# Side-chain changes in a minibinder for a DUF86 protein

The target was a DUF86 domain-containing protein from unclassified Betaproteobacteria.

Target sequence: MVDRDVVLRKSEAIEHHTSRLRDKMPVQAAALEANESLLNDVCFDLLQAVQACIDLAVHACTHEALGVPSSPSTAFALLANHGVIEAPLADRLSRAAGLRNIIVHRYTDLAASKLADAINAGLTDLDDFAAALRARAGTRHAQ

Starting binder: SFFALLDAIKRFLKRHGGKPSPEEMDEKVRKLAKKFGMSEENVRYLFQDVMENPEDYEDDLEEDQ

All structures and shifts in binding described here were computed, and none was measured.

## 1. Positions 2, 3 and 36

With leucine in place of the binder's Phe2, tyrosine in place of Phe3 and valine in place of Phe36, predicted affinity fell sharply. Phe2 had nestled among the target's Asn40, Cys43, Phe44, Leu47, Ile103 and Tyr107, while Phe3 covered its Val104 and Tyr107, and Phe36 made a backbone hydrogen bond to its Asn40. The candidate could not be placed reliably, so its own contacts were unknown.

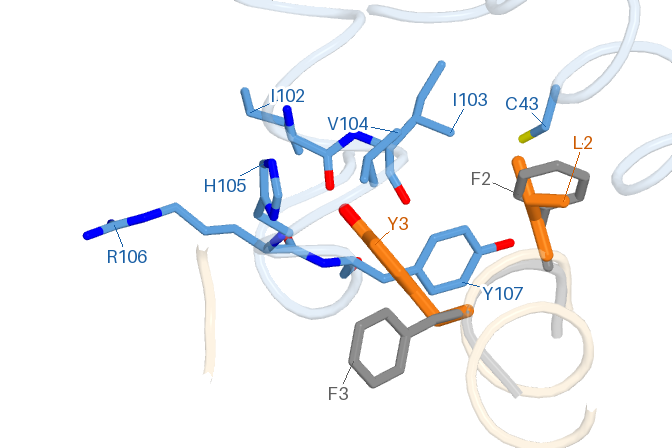
Leu2 and Tyr3, overlaid on the earlier pose near the target's Cys43, Val104 and Tyr107, with old side chains gray, new ones orange and target residues blue. These views use one predicted model apiece and draw its polar contacts as dashes; the text goes by what most predictions agree on, which may be fewer bonds.

## 2. Positions 2, 49 and 59

Tyrosine in place of Phe2, threonine in place of Asp49 and serine in place of Asp59 scored below the starting design, and the pose was uncertain. The aspartates had only grazed the target's Gln48 and His105. Suspicion therefore fell on Tyr2, whose hydroxyl may have suited a largely nonpolar site poorly.

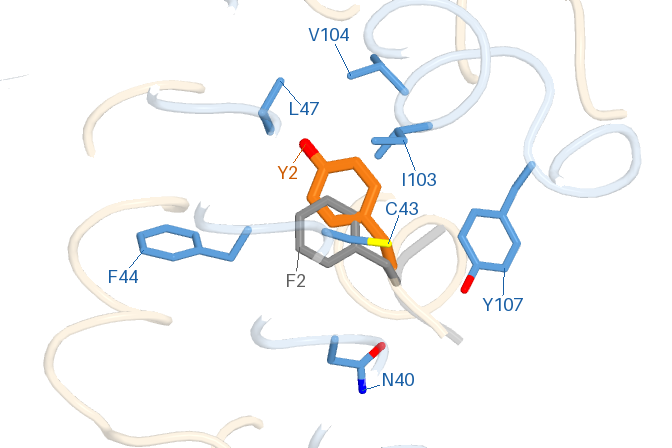
Tyr2 on the earlier pose, beside the target's Cys43, Phe44 and Leu47.

## 3. Positions 2, 42 and 56

Aspartate in place of Phe2, histidine in place of Asn42 and serine in place of Asp56 were predicted to destabilize the complex severely. Asn42 had rested on the target's Phe44, and Asp56 had met its Gln51 and Arg100. No dependable pose emerged, but the cost of burying a carboxylate at position 2 was one plausible cause.

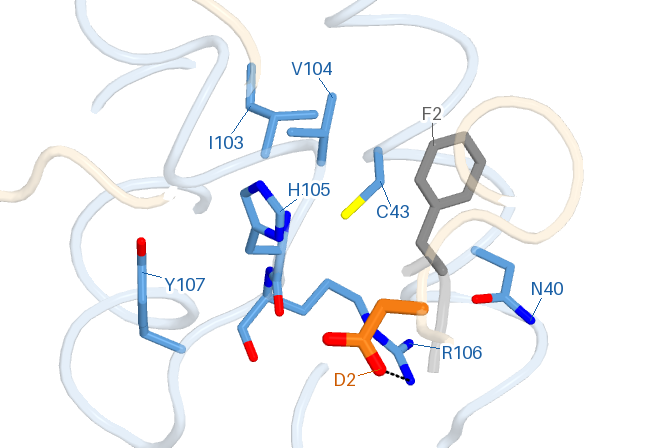
Asp2 with the target's Asn40, Cys43 and Ile103.

## 4. Position 2

Leucine in place of Phe2, on its own, was predicted to bind worse and left the binder's position unresolved. Hydrophobic character alone was apparently insufficient. The smaller, branched side chain probably could not match the flat ring's reach across the target's Cys43, Phe44, Leu47 and Ile103.

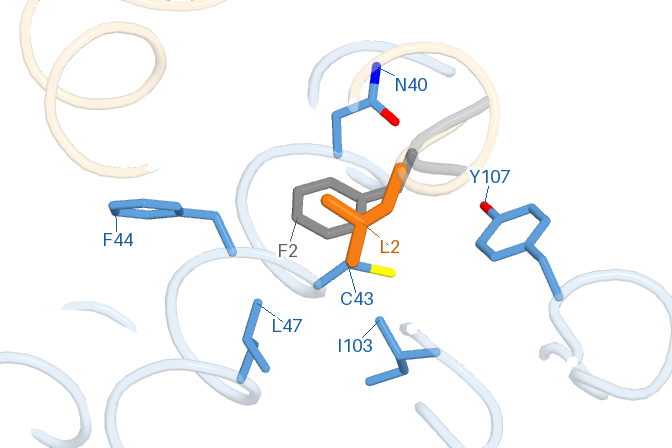
Leu2 superposed on the earlier pose, among the target's Phe44, Leu47 and Ile103.

## 5. Positions 3, 42 and 57

Glutamine in place of Phe3, histidine in place of Asn42 and phenylalanine in place of Tyr57 left predicted affinity about level, and were not kept. Gln3 traded ring packing for hydrogen bonds to the target's backbone at Ile102, His105 and Thr108. His42 stayed against the target's Phe44, while Phe57 retained its Val104 but lost its Leu47. The binder's Asp49 gained a hydrogen bond to the target's Gln48, and Asp59 a salt bridge to its Arg106. Gains and losses may have cancelled.

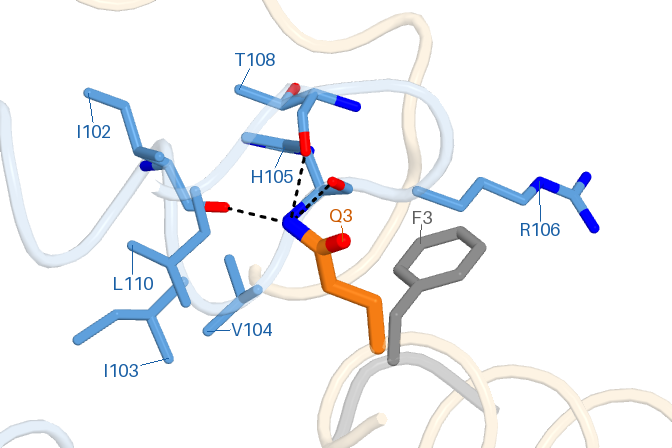
Gln3 beside the target's Ile102, His105 and Thr108.

## 6. Positions 2, 3 and 49

A candidate with isoleucine in place of Phe2, tyrosine in place of Phe3 and serine in place of Asp49 scored far below the running best. Its docking was doubtful. Like leucine, isoleucine may have underfilled the site of Phe2, though the other changes could have contributed.

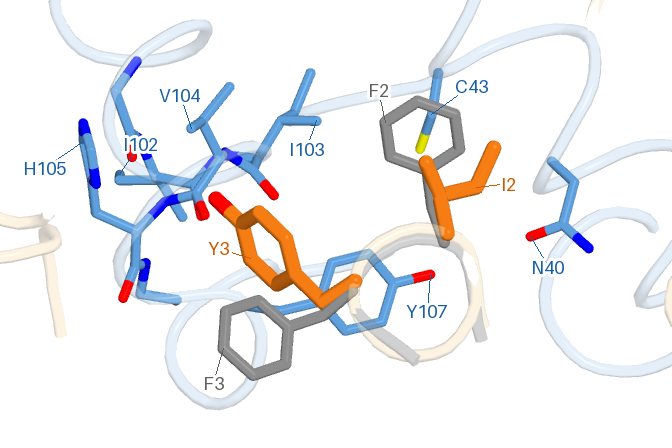
Ile2 and Tyr3 on the earlier pose, near the target's Cys43, Ile103 and Tyr107.

## 7. Position 53

Predicted affinity rose with arginine in place of Asn53, and this candidate became the running best. The loop asparagine had made no lasting contact. The longer arginine lay along the target's Gln51 and formed a salt bridge with its Asp55, which seemingly outweighed the like charge of its nearby Lys10. The binder's Asp56 also switched its backbone hydrogen bond from the target's Arg100 to His105.

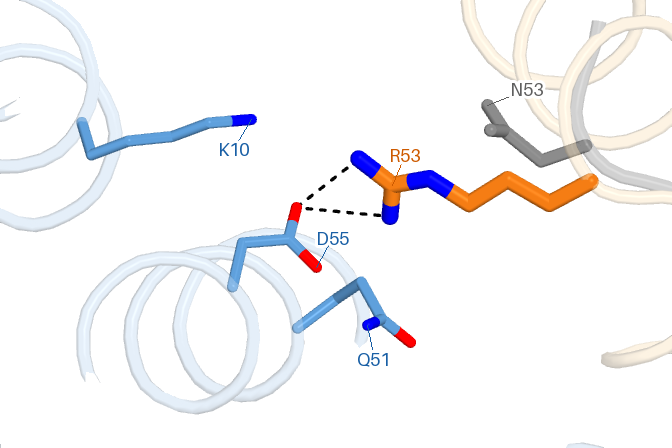
Arg53 with the target's Lys10, Gln51 and Asp55.

## 8. Positions 3, 49 and 61

Glutamine in place of Phe3, threonine in place of Asp49 and histidine in place of Leu61 scored above the running best, and all were carried forward. Phe3 had touched the target's His105 and Tyr107; Gln3 kept only the latter. Thr49 turned a glancing contact with the target's Gln48 into a hydrogen bond, while position 61 stayed clear of the interface. The binder's Tyr57 gained a hydrogen bond to the target's Arg100, and Phe2 regained its Tyr107. The polar pairings may have helped, but no change was isolated.

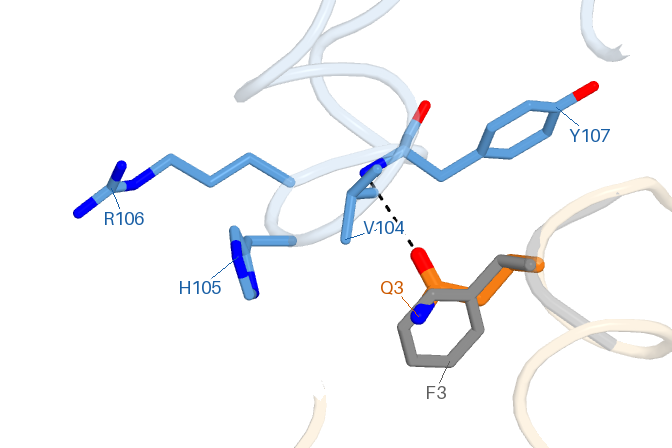
Gln3 near the target's His105 and Tyr107.

## 9. Positions 6, 38 and 53

Lysine in place of Leu6, phenylalanine in place of Met38 and tryptophan in place of Arg53 were expected to hurt badly, and gave no trustworthy pose. Tryptophan could not supply the salt bridge to the target's Asp55. Lysine may have brought charge near its nonpolar Ile103 and Val104, and a rigid ring may have fitted its Asn40 and Phe44 less well than flexible methionine.

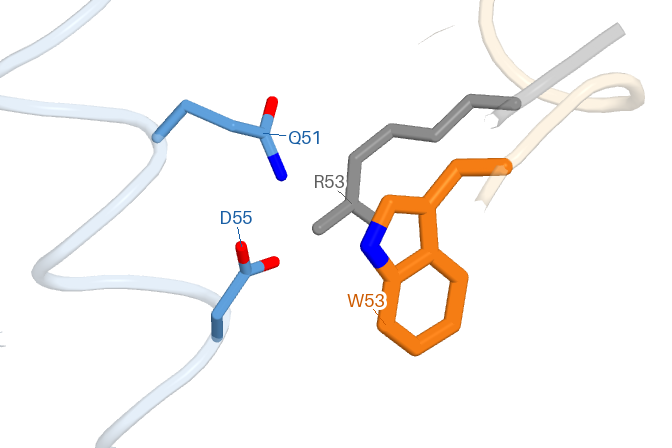
Trp53 with the target's Gln51 and Asp55.

## 10. Positions 45, 46 and 53

Tryptophan in place of Tyr45, methionine in place of Leu46 and isoleucine in place of Arg53 were predicted to bind much worse. The pose shifted. Trp45 and Met46 kept the target's Phe44 and reached its Leu47, while Ile53 left its Asp55 for the region from Arg100 to His105. The binder's Phe36 and Gly37 lost backbone hydrogen bonds to the target's Asn40 and Ser37. The new nonpolar contacts apparently did not repay the polar ones lost.

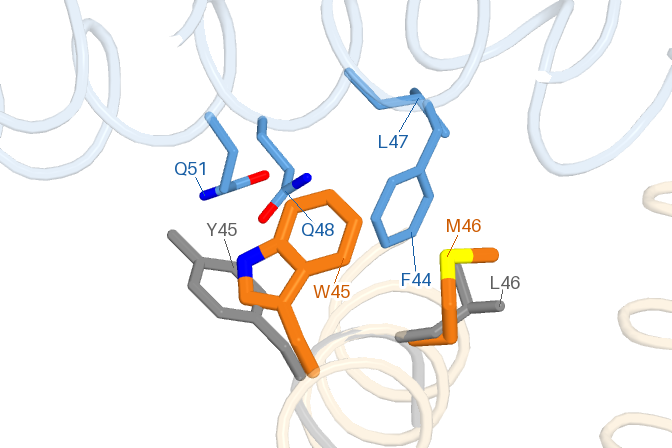
Trp45 and Met46 by the target's Phe44, Leu47 and Gln48, with the old binder laid onto the new pose.

## 11. Positions 2, 45 and 57

Predicted affinity dropped steeply with asparagine in place of Phe2, tryptophan in place of Tyr45 and arginine in place of Tyr57. The arrangement was indeterminate. Besides removing the ring at position 2, the candidate put positive charge where Tyr57 had bonded to the target's Arg100, possibly causing repulsion.

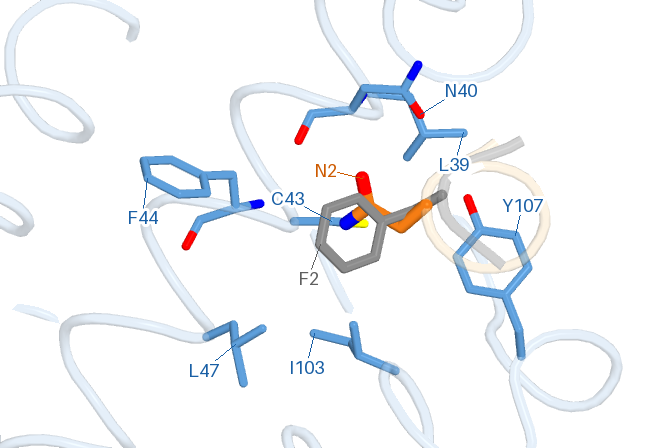
Asn2 on the earlier pose, among the target's Cys43, Phe44 and Leu47.

## 12. Positions 2, 3 and 42

Glutamine in place of Phe2, methionine in place of Gln3 and tyrosine in place of Asn42 scored far below the running best. With no credible geometry, the cause was open, though a polar amide seemed a poor substitute for the ring against the target's Cys43 and Ile103.

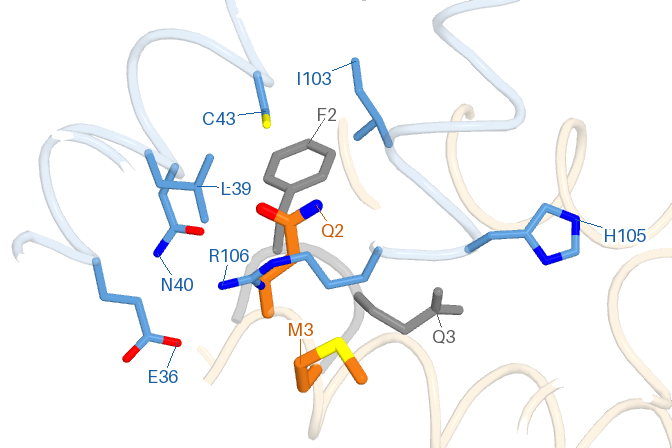
Gln2 and Met3 near the target's Asn40, Cys43 and Ile103.

## 13. Positions 3, 46 and 49

Glutamate in place of Gln3, valine in place of Leu46 and serine in place of Thr49 were predicted to destabilize the complex greatly, leaving its structure in doubt. The old residues had met the target's Tyr107, Phe44 and Gln48, respectively. Those contacts did not explain so large a loss from such modest changes.

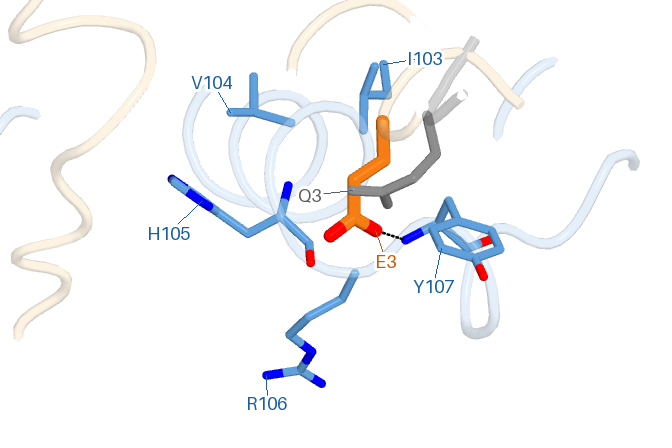
Glu3 beside the target's His105, Arg106 and Tyr107.

## 14. Positions 1, 3 and 38

The candidate with alanine in place of Ser1, asparagine in place of Gln3 and valine in place of Met38 was predicted to bind far worse. It found no convincing placement. Each side chain was shorter, so the first two may have fallen short of the target's Tyr107, and Val38 of its Phe44.

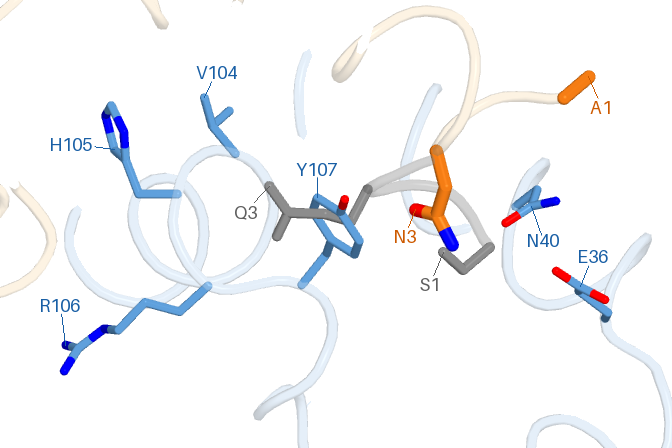
Asn3 and Ala1 with the target's Glu36, Asn40 and Tyr107.

## 15. Positions 2, 38 and 45

Asparagine in place of Phe2, tyrosine in place of Met38 and alanine in place of Tyr45 were expected to hurt greatly. The pose was unreliable, but every replaced residue had touched the target's Phe44, so the packing around that ring probably suffered.

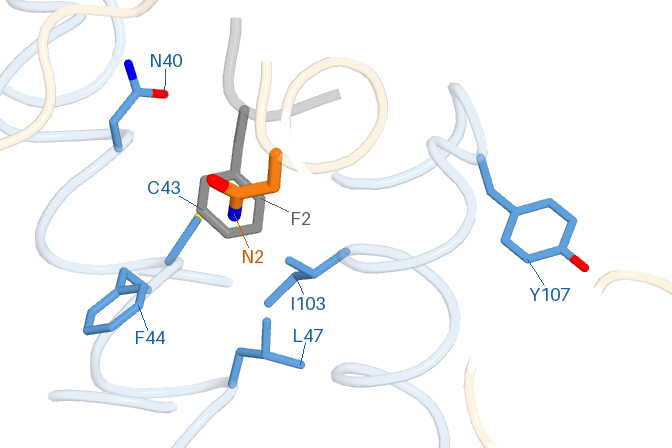
Asn2 near the target's Asn40, Phe44 and Leu47.

## 16. Positions 37, 42 and 57

With asparagine in place of Gly37, histidine in place of Asn42 and phenylalanine in place of Tyr57, predicted affinity fell far, and no clear binding mode remained. The last two changes had been tolerated in candidate 5, which cast suspicion on losing the flexible glycine whose backbone bonded to the target's Ser37. However, Tyr57 had since gained a hydrogen bond to the target's Arg100, which Phe57 might have forfeited.

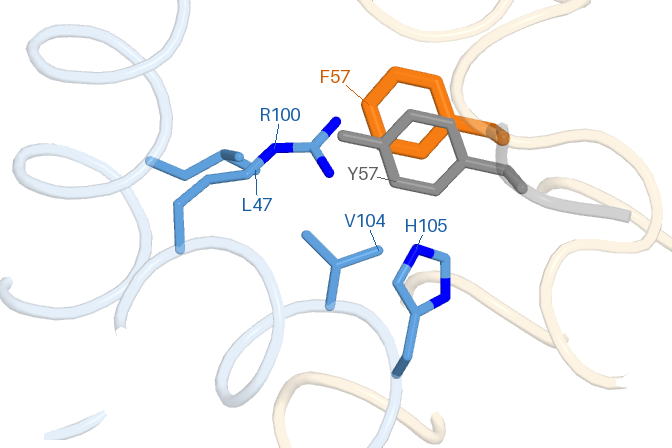
Phe57 with the target's Leu47, Arg100 and Val104.

## 17. Positions 1, 42 and 53

Glutamine in place of Ser1, glutamine in place of Asn42 and lysine in place of Arg53 scored far below the running best. The binder took a different pose. Gln42 still met the target's Phe44, but Gln1 lost its Glu36 and Tyr107 and only brushed its Asn40. Lys53 had no steady partner, so in this combination positive charge did not preserve the salt bridge.

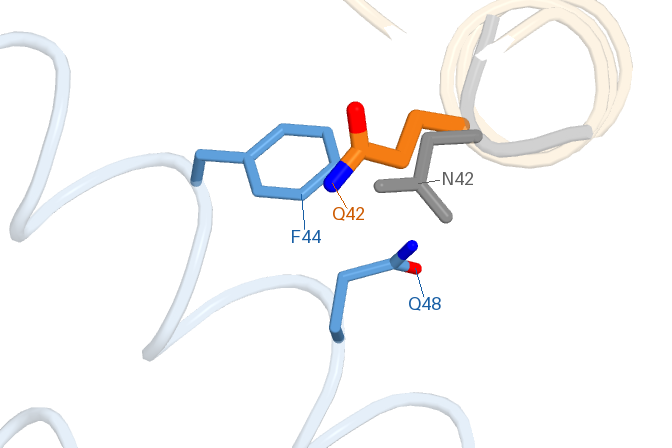
Gln42 by the target's Phe44 and Gln48, with the old binder laid onto the new pose.

## 18. Positions 1, 2 and 42

Alanine in place of Ser1, leucine in place of Phe2 and phenylalanine in place of Asn42 were predicted to bind much worse, with the orientation unsettled. Leu2 had been costly alone, and an added ring where Asn42 had met the target's Phe44 evidently did not rescue it.

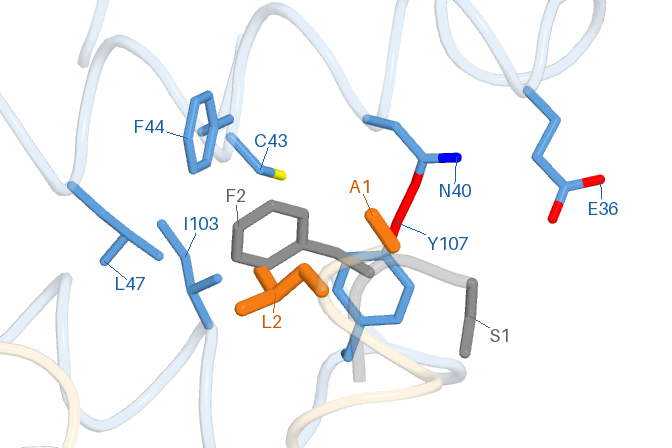
Leu2 and Ala1 near the target's Glu36, Asn40 and Phe44.

## 19. Positions 7, 45 and 56

Lysine in place of Asp7, glutamate in place of Tyr45 and glutamine in place of Asp56 were predicted to stabilize the complex, and were kept. Glu45 hydrogen-bonded to the target's His17, which tyrosine had merely touched, and retained its Phe44 and Gln48. Gln56 exchanged a salt bridge to the target's Arg100 and bonds to His105 for hydrogen bonds to Gln51 and Arg100 and contact with Pro72. The binder's Tyr57 also bonded to the target's Gln51, and Gln3 to its Ile102 backbone, although Ser1 and Phe2 lost its Tyr107. Lys7, unlike the unengaged aspartate, approached the target's like-charged Arg106, so the benefit more likely came from the hydrogen bonds.

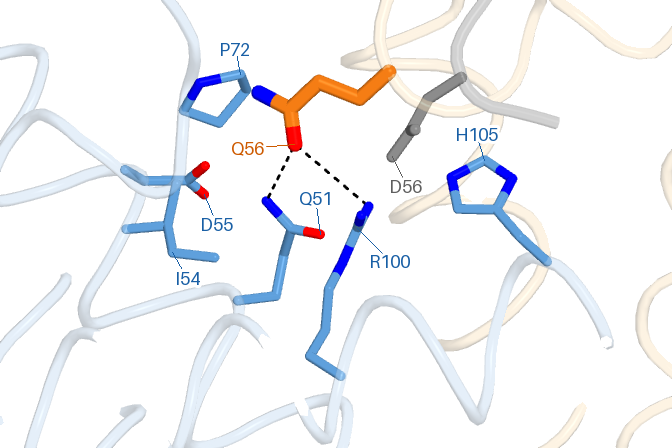
Gln56 with the target's Gln51, Pro72 and Arg100.

## What the target wants from a binder

Candidate 19 was the best overall, with a confidently modelled interface and a score far above the starting design.

Final binder: SFQALLKAIKRFLKRHGGKPSPEEMDEKVRKLAKKFGMSEENVRELFQTVMERPEQYEDDHEEDQ

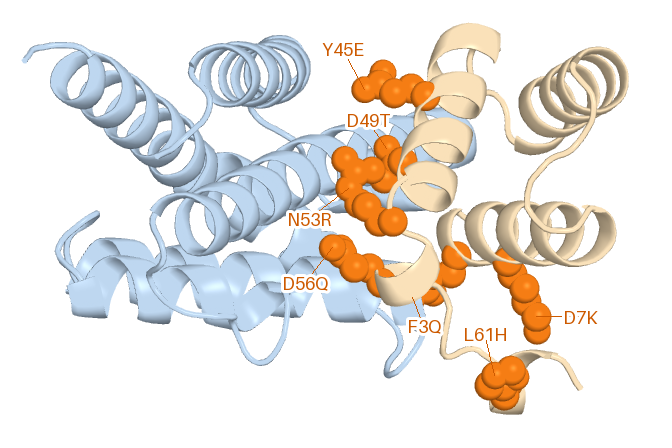
The final complex, with the target pale blue, the binder pale orange and side chains that differ from the start as orange spheres.

The predictions favored phenylalanine at binder position 2, against the target's Cys43, Phe44, Leu47 and Ile103. Every candidate replacing it scored lower, although only leucine was tested alone. The best design also kept Met38, Asn42 and Leu46 around the target's Phe44, Leu6 on its Ile103 and Val104, and backbone hydrogen bonds from Ser1, Phe2, Phe36 and Gly37 to its Glu36, Ser37 and Asn40.

Around that core, the predictions favored polar side chains with matching partners. Arg53, paired with the target's Asp55, was the only gain isolated. Support came only in combinations for Gln3 at the target's Ile102 backbone, Glu45 at its His17, Thr49 at its Gln48, and Gln56 alongside the retained Tyr57 at its Gln51 and Arg100. They argued against replacing Phe2 or Arg53 and, less directly, against altering Met38 or Gly37 or trading polar pairings for hydrophobic bulk.